# Nanobody substitutions against a BTB domain-containing protein from Cellia

Target, a BTB domain-containing protein from Cellia: MCKGFHSLQRDGQMVDVTIAAGGKIFKAHKLVLSVCSPYFQKIFLEHPSQHPILFMTDVNSHHMAGLLDFMYSGQVNVKYEDLPNFLKVAEALQVKGLHGEVGSLPVRTRRR

Starting nanobody, numbered sequentially along the chain: EVQLVESGGGLVQPGGSLRLSCAASGRTSSIKMMAWFRQAPGQEREFVAGISSSDGHTLYADSVRGRFTNSRDNSKNTLYLQMNSLRAEDTAVYYCAAITKKNIVIILDDDSFDYWGQGTLVTVSS

Folding the sequences together gives this model.
């Protein structure tokens, strides 16, 4: 997967899903979300739509932004005191690479 | 259960305005989101606008952004859709809908909404 996907996401180019979380709008690519999260993959496969709009319950905007940064770049910076809540959301969304070894989980996590 | 009743539909000229109302009753504390959908003849029902019950943030379909405004009367469990600069393509039956389920991700399509009103007709015609 080429690193150019993050630039496309930031510029809103070729995006095919809209995510509303904590009062902010994010645009993304279904393929990237599906590869990074079996939870999103199941949603998109079971609900085929050209451009679905997703409403995130109980997910604030900075957690959503951090999850997107991780999915697209393999890295995210999270304040130490916020890390448990961030990982709880990542687990609920089945984001790969954020629920592994507890002692080795990063303030700056790389996706494998 | 939740009951939803729409009102305010009618005939209006292009460029005109109309305000729809949706009164919610019953177990309204369980509502996670309320939304407006619309269905033109021969078309699928499409999302128009929604409002989160927890934080009051609003969402709009691109086709209505800047022309339609969702608002809520905090005291009456009533959702309003102010529709300005109406066009012929806005002609449809408008439905109020609500979600009560606790999924972490909710797809804003008609399959996801548990409760529906009976609809109110908006006709935009010269």
């Amino acid at each position: 997967m080429c690193k150019g996907f993050h630039s496309l996401q930031r510029d809103g180019q070729m995006v095919d899903v809209t995510i509303a979380a904590g009062g902010k709008i994010f645009k993304a690519h279904k393929l990237v979300l599906s590869v990074c999260s079996p939870y999103f993959q199941k949603i998109f496969l079971e609900h085929p739509s050209q451009h679905p709009i997703l409403f995130m319950t109980d997910v604030n905007s900075h957690h959503m932004a951090g999850l997107l940064d991780f999915m697209y770049s393999g890295q995210v910076n999270v304040k130490y005191e916020d890390l448990p809540n961030f990982l709880k959301v990542a687990e609920a969304l089945q984001v790969k690479g954020l629920h592994g070894e507890v002692g080795s989980l990063p303030v700056r996590t790389r996706r494998r | 259960e939740v009951q939803l009743v729409e009102s305010g539909g009618g005939l209006v000229q292009p460029g005109g305005s109309l305000r729809l109302s949706c009164a919610a009753s019953g177990r309204t504390s369980s509502i996670k989101m309320m939304a407006w959908f619309r269905q033109a003849p021969g078309q699928e029902r499409e999302f128009v606008a929604g409002i989160s019950s927890s934080d009051g943030h609003t969402l709009y379909a691109d086709s209505v952004r800047g022309r339609f405004t969702n608002s809520r009367d905090n005291s009456k469990n009533t959702l309003y859709l102010q529709m300005n600069s109406l066009r012929a393509e806005d002609t449809a039956v408008y439905y109020c809908a609500a979600i009560t389920k606790k999924n972490i991700v909710i797809i804003l399509d008609d399959d996801s909404f548990d409760y529906w009103g009976q609809g109110t007709l908006v006709t935009v015609s010269s």

All structures and effects described here were computed by prediction rather than measured.

## Asp111→Ser

Asp111, in the nanobody's CDR3, had no stable contact with the target. With serine there, the variant was neither a better nor a poorer predicted binder, and the starting design remained the running best. Ser111 hydrogen-bonded to target His47, and binder Ile107 picked up target Pro52, but these additions brought no evident benefit.

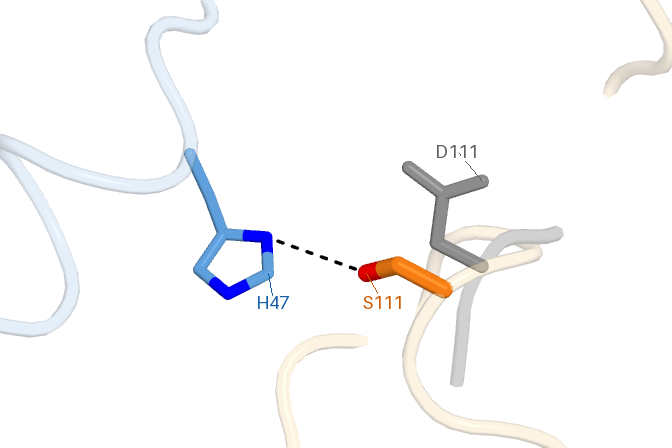
Asp111→Ser beside target His47, with the old side chain in gray, the new one in orange and target residues in blue. Here and below, any dashes link polar atoms that lie close in one sampled model; only those that persist from model to model count as bonds in the text.

## Ile104→Phe and Leu108→Trp

Both positions lay in CDR3. Ile104 rested against target Tyr39, Val59 and Leu93 and made backbone hydrogen bonds with target Thr57. Leu108 paired its backbone with target Ile53 and leaned on Ile53 and Phe55.

The variant was a much poorer predicted binder and was dropped. The backbone bonds survived, and Trp108 had the same partners as leucine, while Phe104 traded Tyr39 for target Ala92. One or both rings may have been too bulky for sites that had held aliphatic side chains.

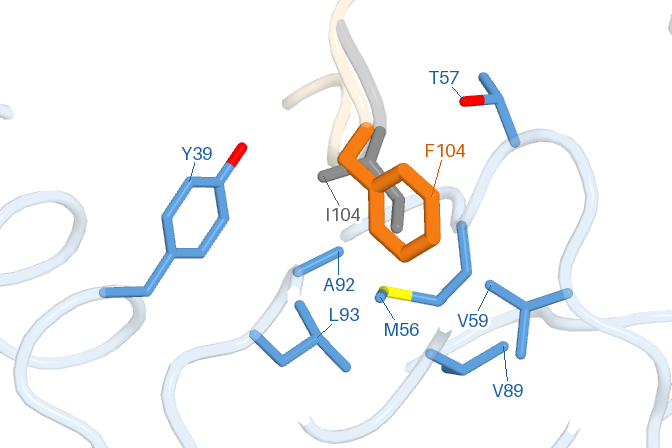
Ile104→Phe among target Tyr39, Thr57, Val59, Ala92 and Leu93.

## Leu59→Gly, Ile104→Leu and Ile106→Leu

In CDR2, Leu59 touched target Ala20. In CDR3, Ile104 filled the site formed by target Tyr39, Val59 and Leu93, while Ile106 bonded to the backbone of target Phe55 and lay against Phe55 and Thr57.

Together the substitutions gave a poorer predicted binder, which was not kept. Gly59 only grazed Phe55, Leu104 exchanged Tyr39 and Val59 for target Ala92, and Leu106 preserved the existing contacts. Losing the side chain at 59 could have been costly, though the shift at 104 was also a candidate.

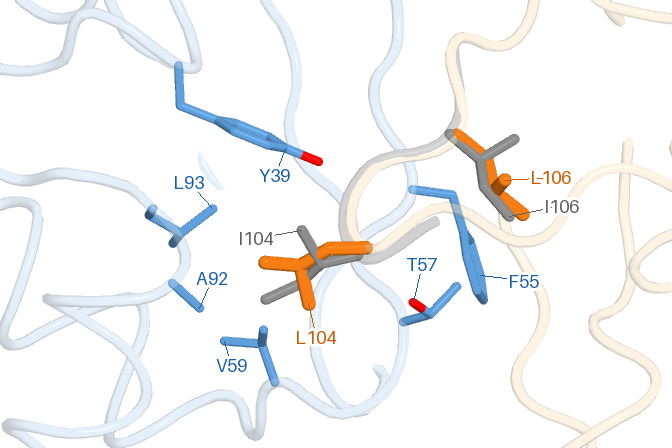
Ile104→Leu and Ile106→Leu with target Tyr39, Phe55, Thr57, Val59, Ala92 and Leu93.

## Asn103→Ala

Asn103 of CDR3 met the target through a backbone hydrogen bond to target Thr57. Alanine left the design an equivalent predicted binder, so the running best stood. The bond persisted, as expected for a main-chain interaction, suggesting that the asparagine side chain contributed little.

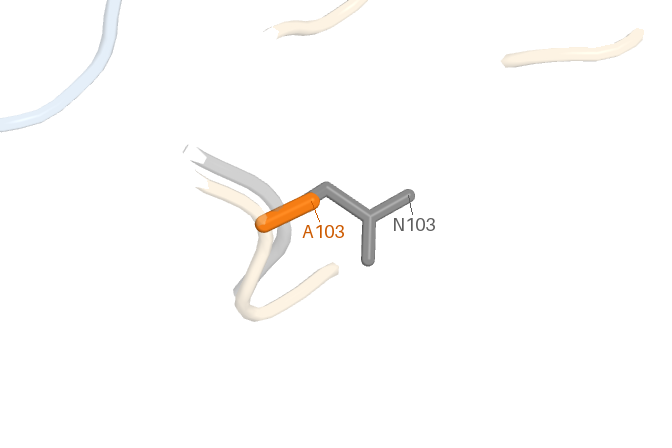
Asn103→Ala, with no target residue near enough to be drawn.

## Met33→Glu, Asp55→Thr and Ile104→Phe

Met33 of CDR1 lay against target Phe55, and Asp55 of CDR2 brushed target Gly22. Ile104 sat among target Tyr39, Val59 and Leu93.

A poorer predicted binder resulted and was set aside. Glu33 still touched Phe55, but brought a charge to a hydrophobic surface, and Thr55 had no lasting contact. Phe104 reached target Asp58 and Ala92 while again losing Tyr39. Both variants with this phenylalanine had now fallen back, which cast suspicion on it without isolating it.

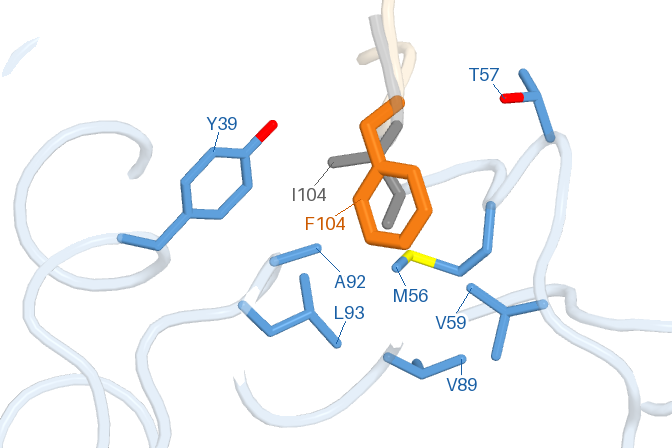
Ile104→Phe with target Tyr39, Thr57, Val59, Ala92 and Leu93 around it.

## Asp55→Asn and Leu108→Tyr

Binder Asp55 made only glancing contact with target Gly22, whereas Leu108 covered target Ile53 and Phe55. This pair made the nanobody a poorer predicted binder and was discarded.

Asn55 had no stable partner, and Tyr108 retained leucine's contacts. Binder His57 gained a hydrogen bond to the target Gly23 backbone, binder Asp109 gained one to target His47, and binder Leu59 reached Ile53. The contacts therefore did not explain the decline, although a rigid ring at 108 may have fitted less well.

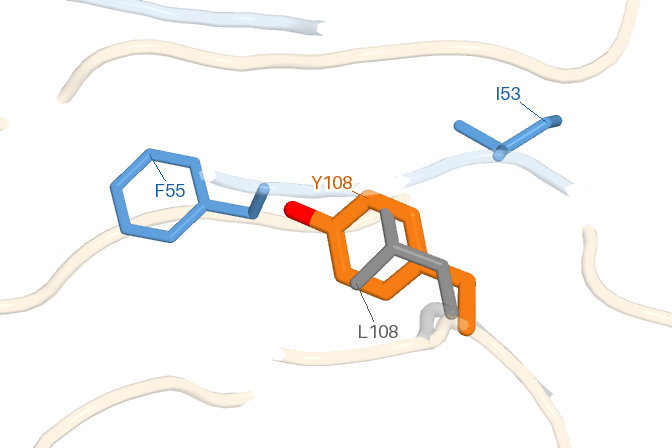
Leu108→Tyr next to target Ile53 and Phe55.

## His57→Tyr

His57 of CDR2 rested on Gly23 in a target loop. The tyrosine variant was about as good a predicted binder as the running best and did not replace it. Tyr57 kept Gly23 and extended to target Ile25, so this edge of the site apparently had room for a larger ring but offered little reward for it.

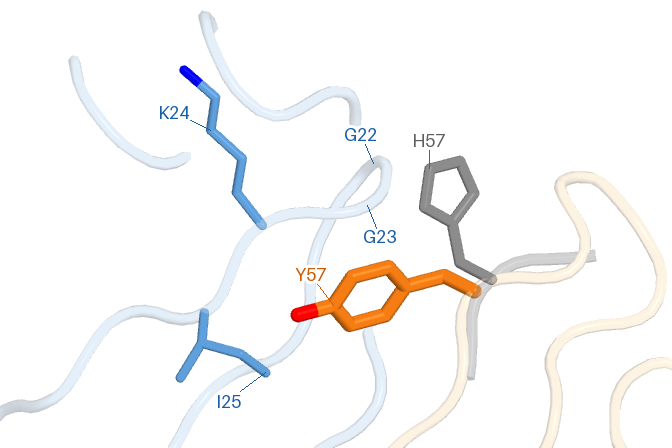
His57→Tyr beside target Gly22, Gly23, Lys24 and Ile25.

## Leu59→Ile and Leu108→Tyr

Binder Leu59 contacted target Ala20, and binder Leu108 contacted target Ile53 and Phe55. Changing both produced a poorer predicted binder, leaving the running best in place.

Ile59 moved from Ala20 to Ile53, Tyr108 kept the old partners, and binder Asp109 again hydrogen-bonded to target His47. Tyr108 had now appeared in two setbacks with different companions, making it the likelier shared cause, though it was never tried alone.

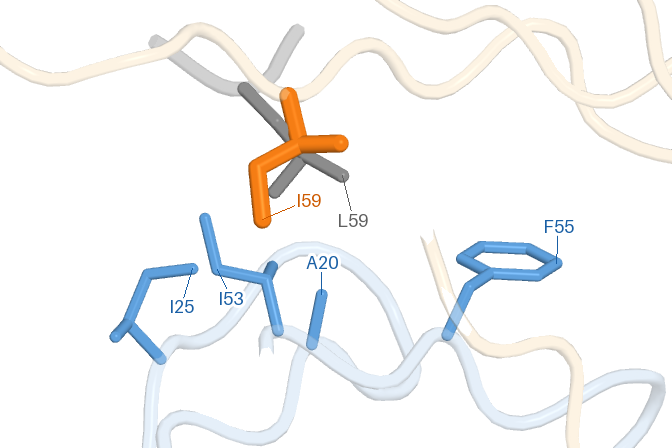
Leu59→Ile among target Ala20, Ile25, Ile53 and Phe55.

## Met33→Phe, Ser52→Tyr and Asp109→Ser

Met33 of CDR1 and Ser52 of CDR2 both touched target Phe55, while Asp109 of CDR3 skimmed target His47. The variant came out a poorer predicted binder and was not retained.

Both new rings contacted Phe55, and Tyr52 added a hydrogen bond to the target Ala20 backbone. Ser109 had no persistent contact. Two larger side chains may have crowded Phe55, or the loss of aspartate near His47 may have mattered.

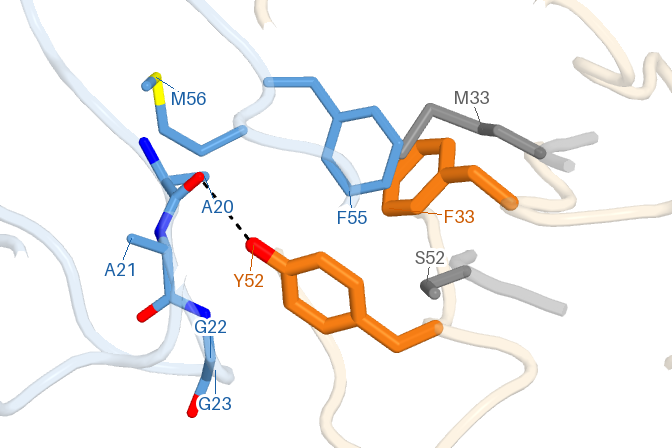
Ser52→Tyr and Met33→Phe near target Ala20, Gly22, Gly23 and Phe55.

## Ile106→Leu

Binder Ile106 paired with the backbone of target Phe55 and laid its side chain against Phe55 and Thr57. Leucine made it no better or poorer a predicted binder, and isoleucine stayed. Every contact was preserved, suggesting that either hydrophobic isomer would serve. The earlier decline involving Leu106 thus more probably came from Gly59, Leu104 or the combination.

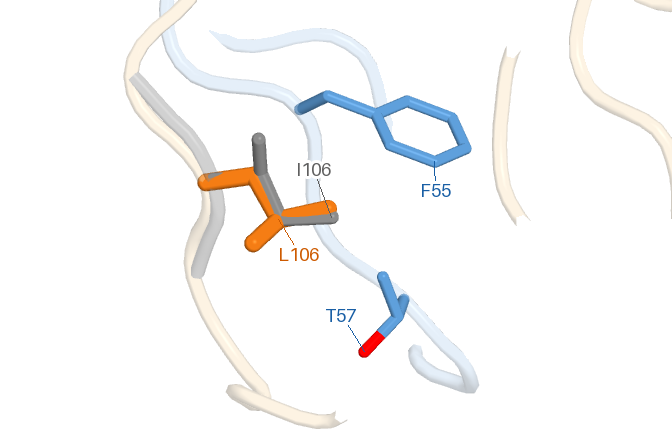
Ile106→Leu against target Phe55 and Thr57.

## Ser52→Asp, Asn103→Tyr and Leu108→Phe

In the binder, Ser52 touched target Phe55, Asn103 bonded through its backbone to target Thr57, and Leu108 lay over target Ile53 and Phe55. With all three replaced, the nanobody was a far poorer predicted binder, and the variant was dropped.

Each position kept its partners, so the contacts gave no explanation. A carboxylate beside Phe55 could have been costly to bury, and yet another ring at 108 had accompanied a decline.

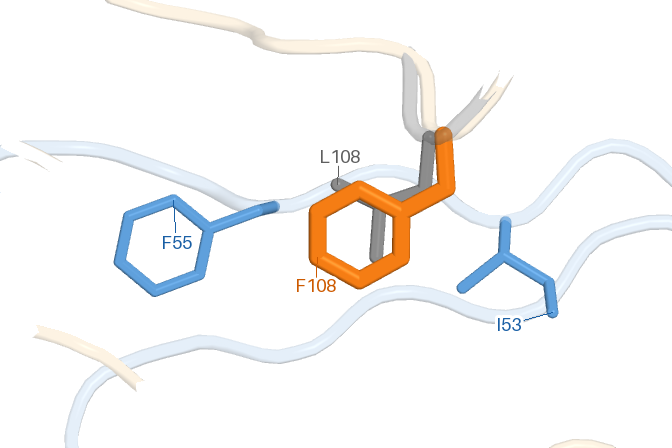
Leu108→Phe beside target Ile53 and Phe55.

## Ile106→Thr, Ile107→Trp and Leu108→Ile

These consecutive CDR3 residues ran along a target strand. Ile106 touched target Phe55 and Thr57, and Leu108 touched Ile53 and Phe55. Between them, Ile107 faced target Ile43, His47 and Leu54.

The result was a poorer predicted binder that went no further. Thr106 kept its backbone bond but lost its packing, Trp107 spread to target Ser49 and Pro52, and Ile108 retained the old contacts. Binder Ile104 also lost one hydrogen bond to Thr57. A more polar residue at 106 and a bulky one at 107 may have loosened the loop's fit.

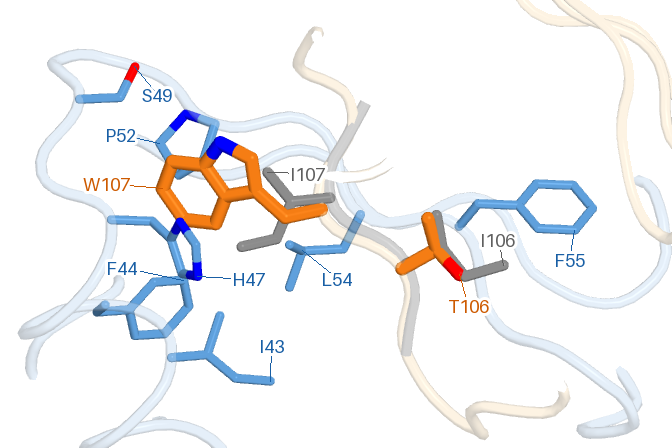
Ile107→Trp and Ile106→Thr with target Ile43, His47, Ser49, Pro52, Leu54 and Phe55.

## His57→Thr, Ile107→Phe and Leu108→Asp

Binder His57 lay on target Gly23, Ile107 on target Ile43, His47 and Leu54, and Leu108 on target Ile53 and Phe55. This variant, too, was a poorer predicted binder and was left behind.

The binder's new Thr57 hydrogen-bonded to the Gly23 backbone, and Phe107 added target Phe44 and Pro52. Asp108 gained Pro52 and another bond to the Ile53 backbone but left Phe55. Binder Ser52 also lost Phe55, which framework Phe47 now touched, and binder Asp55 engaged target Gly22 and Gly23. The extra contacts may not have repaid placing a charge on a hydrophobic strand or a ring at 107.

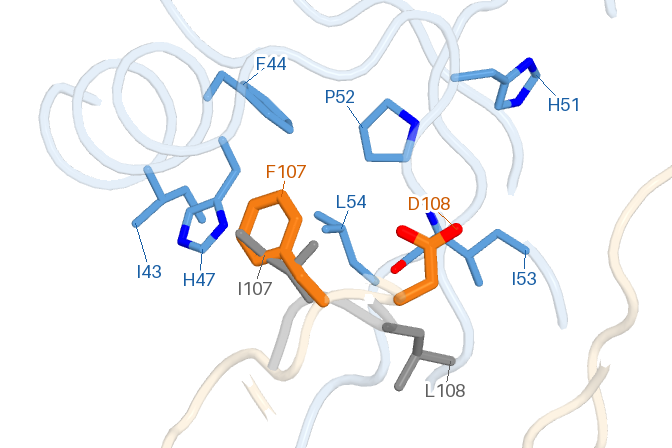
Ile107→Phe and Leu108→Asp near target Ile43, Phe44, His47, Pro52, Ile53 and Leu54.

## Ser52→Lys, Leu59→Pro and Leu108→Met

In CDR2, Ser52 contacted target Phe55 and Leu59 contacted target Ala20. Leu108 of CDR3 covered target Ile53 and Phe55. The combination yielded a poorer predicted binder and was not adopted.

Lys52 kept Phe55 and reached target Thr57, bonding to its backbone. Pro59 touched Phe55 instead of Ala20, Met108 preserved leucine's contacts, and binder His57 bonded to the target Gly23 backbone. Proline may have strained the CDR2 strand, or lysine may have been awkward beside Phe55; the three effects could not be separated.

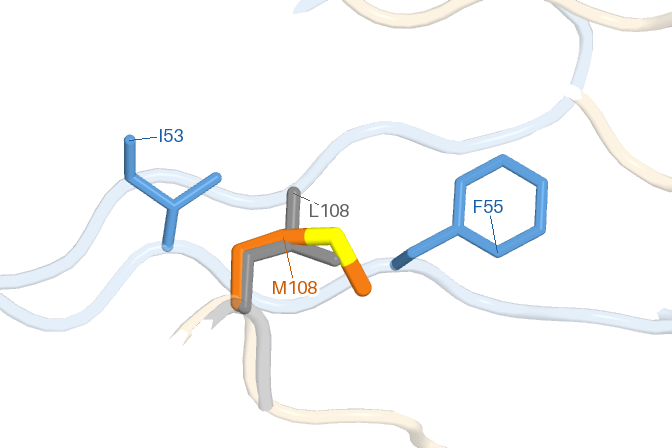
Leu108→Met with target Ile53 and Phe55.

## Asp55→Glu, Ile107→Tyr and Asp109→Tyr

Binder Asp55 and Asp109 lightly touched target Gly22 and His47, respectively, while Ile107 nestled against target Ile43, His47 and Leu54. The variant proved a much poorer predicted binder, and the starting design remained the running best.

Glu55 still only brushed Gly22. Tyr107 lost Ile43, gained target Pro52 and bonded to the His47 backbone, while Tyr109 bonded to target Ser49. Three different rings at 107 had now accompanied declines, hinting at limited room there.

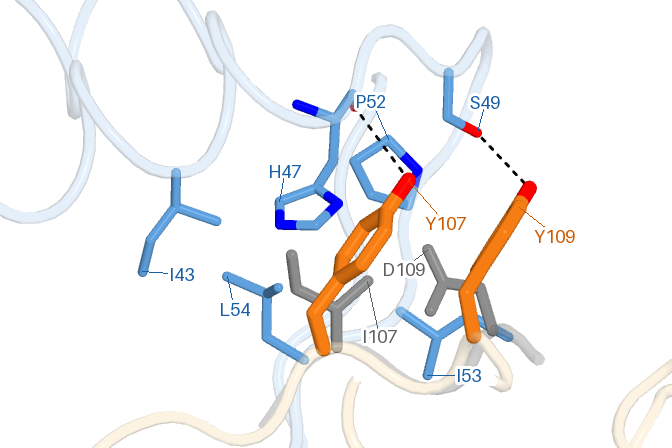
Ile107→Tyr and Asp109→Tyr near target Ile43, His47, Ser49, Pro52 and Leu54.

## Ser53→Ala, Asn103→Ala and Ile107→Val

Ser53 of CDR2 had no stable target contact, Asn103 bonded through its backbone to target Thr57, and Ile107 touched target Ile43, His47 and Leu54. These substitutions gave a better predicted binder, and all three passed into the new running best.

Ala53 remained without a partner and Ala103 kept the backbone bond. Val107 gave up Ile43 but held His47 and Leu54, and binder Asp109 gained a hydrogen bond to His47. The smaller valine, well suited to strands, may have let CDR3 settle more comfortably. Ala103 had been neutral alone, but the gain could not be assigned to any one substitution.

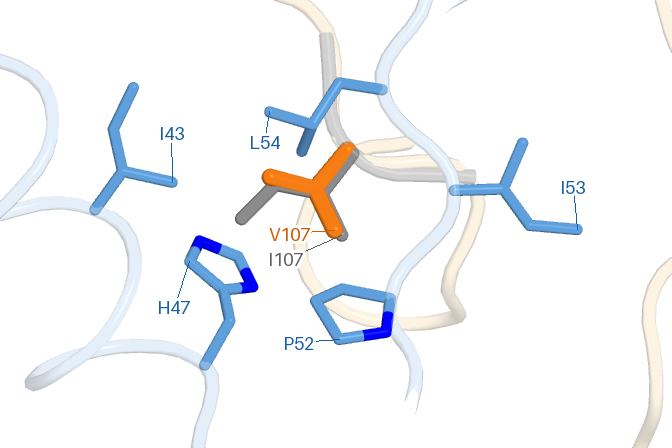
Ile107→Val among target Ile43, His47, Pro52, Ile53 and Leu54.

## Ile104→Leu and Asp111→Ser

In the new running best, Ile104 still touched target Tyr39, Val59 and Leu93, and Asp111 still lacked a stable partner. The pair made a better predicted binder, and both were carried forward.

Leu104 exchanged Val59 for target Ala92 while keeping Tyr39, Leu93 and the backbone bonds to target Thr57. Ser111 just grazed target His47. Since Ser111 had been neutral in the starting design, leucine's fit against the target helices was a plausible contributor, though not an isolated one. The earlier Leu104 variant, which also carried Gly59, had lost Tyr39, so the fit appeared to depend on context.

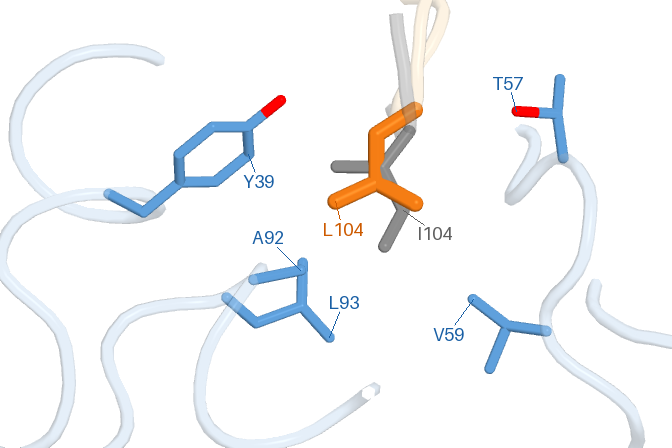
Ile104→Leu with target Tyr39, Thr57, Val59, Ala92 and Leu93.

## Leu108→Met

Binder Leu108 paired with the backbone of target Ile53 and leaned on Ile53 and Phe55. Methionine alone produced a better predicted binder, which became the running best.

Met108 kept both interactions with Ile53 but no longer packed against Phe55, and neighboring Asp109 now lay against target His47. A flexible, unbranched side chain may have eased the seating of this end of CDR3. The earlier decline with Met108 probably reflected the accompanying Lys52 and Pro59, or the different background.

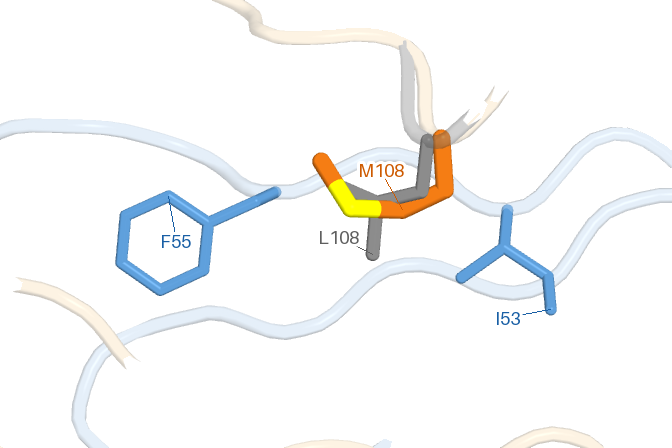
Leu108→Met alongside target Ile53 and Phe55.

## Asp55→Ser

By this stage, Asp55 of CDR2 had no consistent target contact. The serine variant was a comparable predicted binder, and aspartate was retained. Ser55 made only faint contact with target Phe55, consistent with a peripheral position.

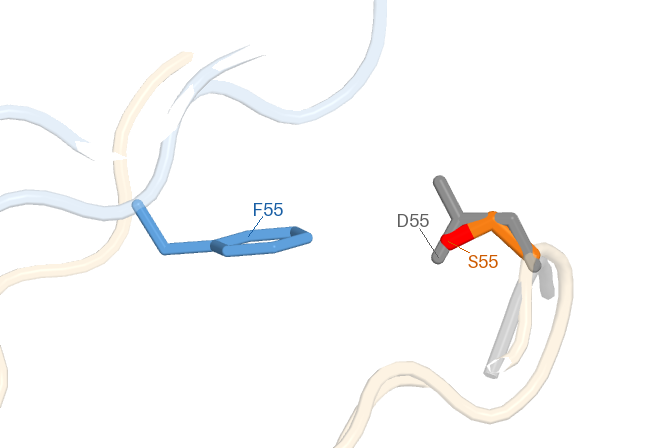
Binder Asp55→Ser near target Phe55.

## The final design and the target's preferences

The best design carried Ser53→Ala, Asn103→Ala, Ile104→Leu, Ile107→Val, Leu108→Met and Asp111→Ser. It was a far better predicted binder than the start, with a confidently modelled interface.

Final nanobody: EVQLVESGGGLVQPGGSLRLSCAASGRTSSIKMMAWFRQAPGQEREFVAGISASDGHTLYADSVRGRFTNSRDNSKNTLYLQMNSLRAEDTAVYYCAAITKKALVIVMDDSSFDYWGQGTLVTVSS

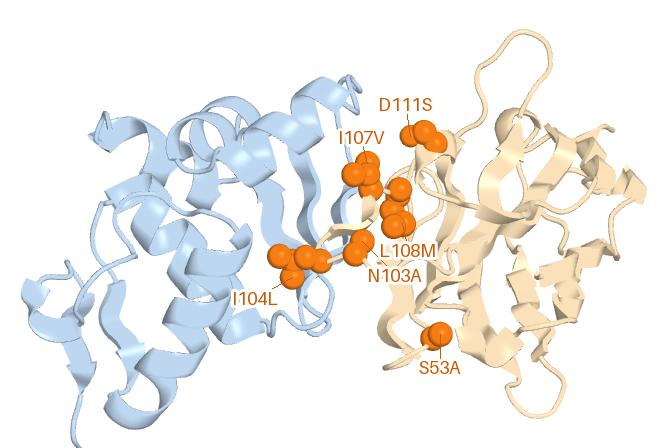
The final complex, with the target in pale blue, the binder in pale orange and side chains that differ from the start as orange spheres.

The predictions favored a CDR3 running along the target from Ile53 to Thr57, held by backbone hydrogen bonds from binder positions 103, 104, 106 and 108. Its side chains did best when hydrophobic and modest in size. Leu104 fitted against target Tyr39, Ala92 and Leu93, and Val105, which was never varied, met Tyr39, Ile43, Leu54 and Met56. Either isoleucine or leucine served at 106, over target Phe55 and Thr57. Val107 lay against target His47 and Leu54, and Met108, the only substitution shown to help on its own, covered Ile53. Alanine sufficed at 103.

Around this core, binder Met33 and Ser52 flanked target Phe55, His57 met target Gly22 and Gly23, and Asp109 engaged target His47. In the framework, Phe47 touched target Ile53 and Asp62 formed a salt bridge with target Lys27.

The predictions argued against aromatic rings at binder positions 104, 107 and 108, charges at 33, 52 and 108, threonine at 106, and replacing Ser52 or Leu59, although all of this evidence came from combined substitutions. Added contacts often accompanied poorer predicted binders, so the models favored a comfortable fit along the target strand over greater reach.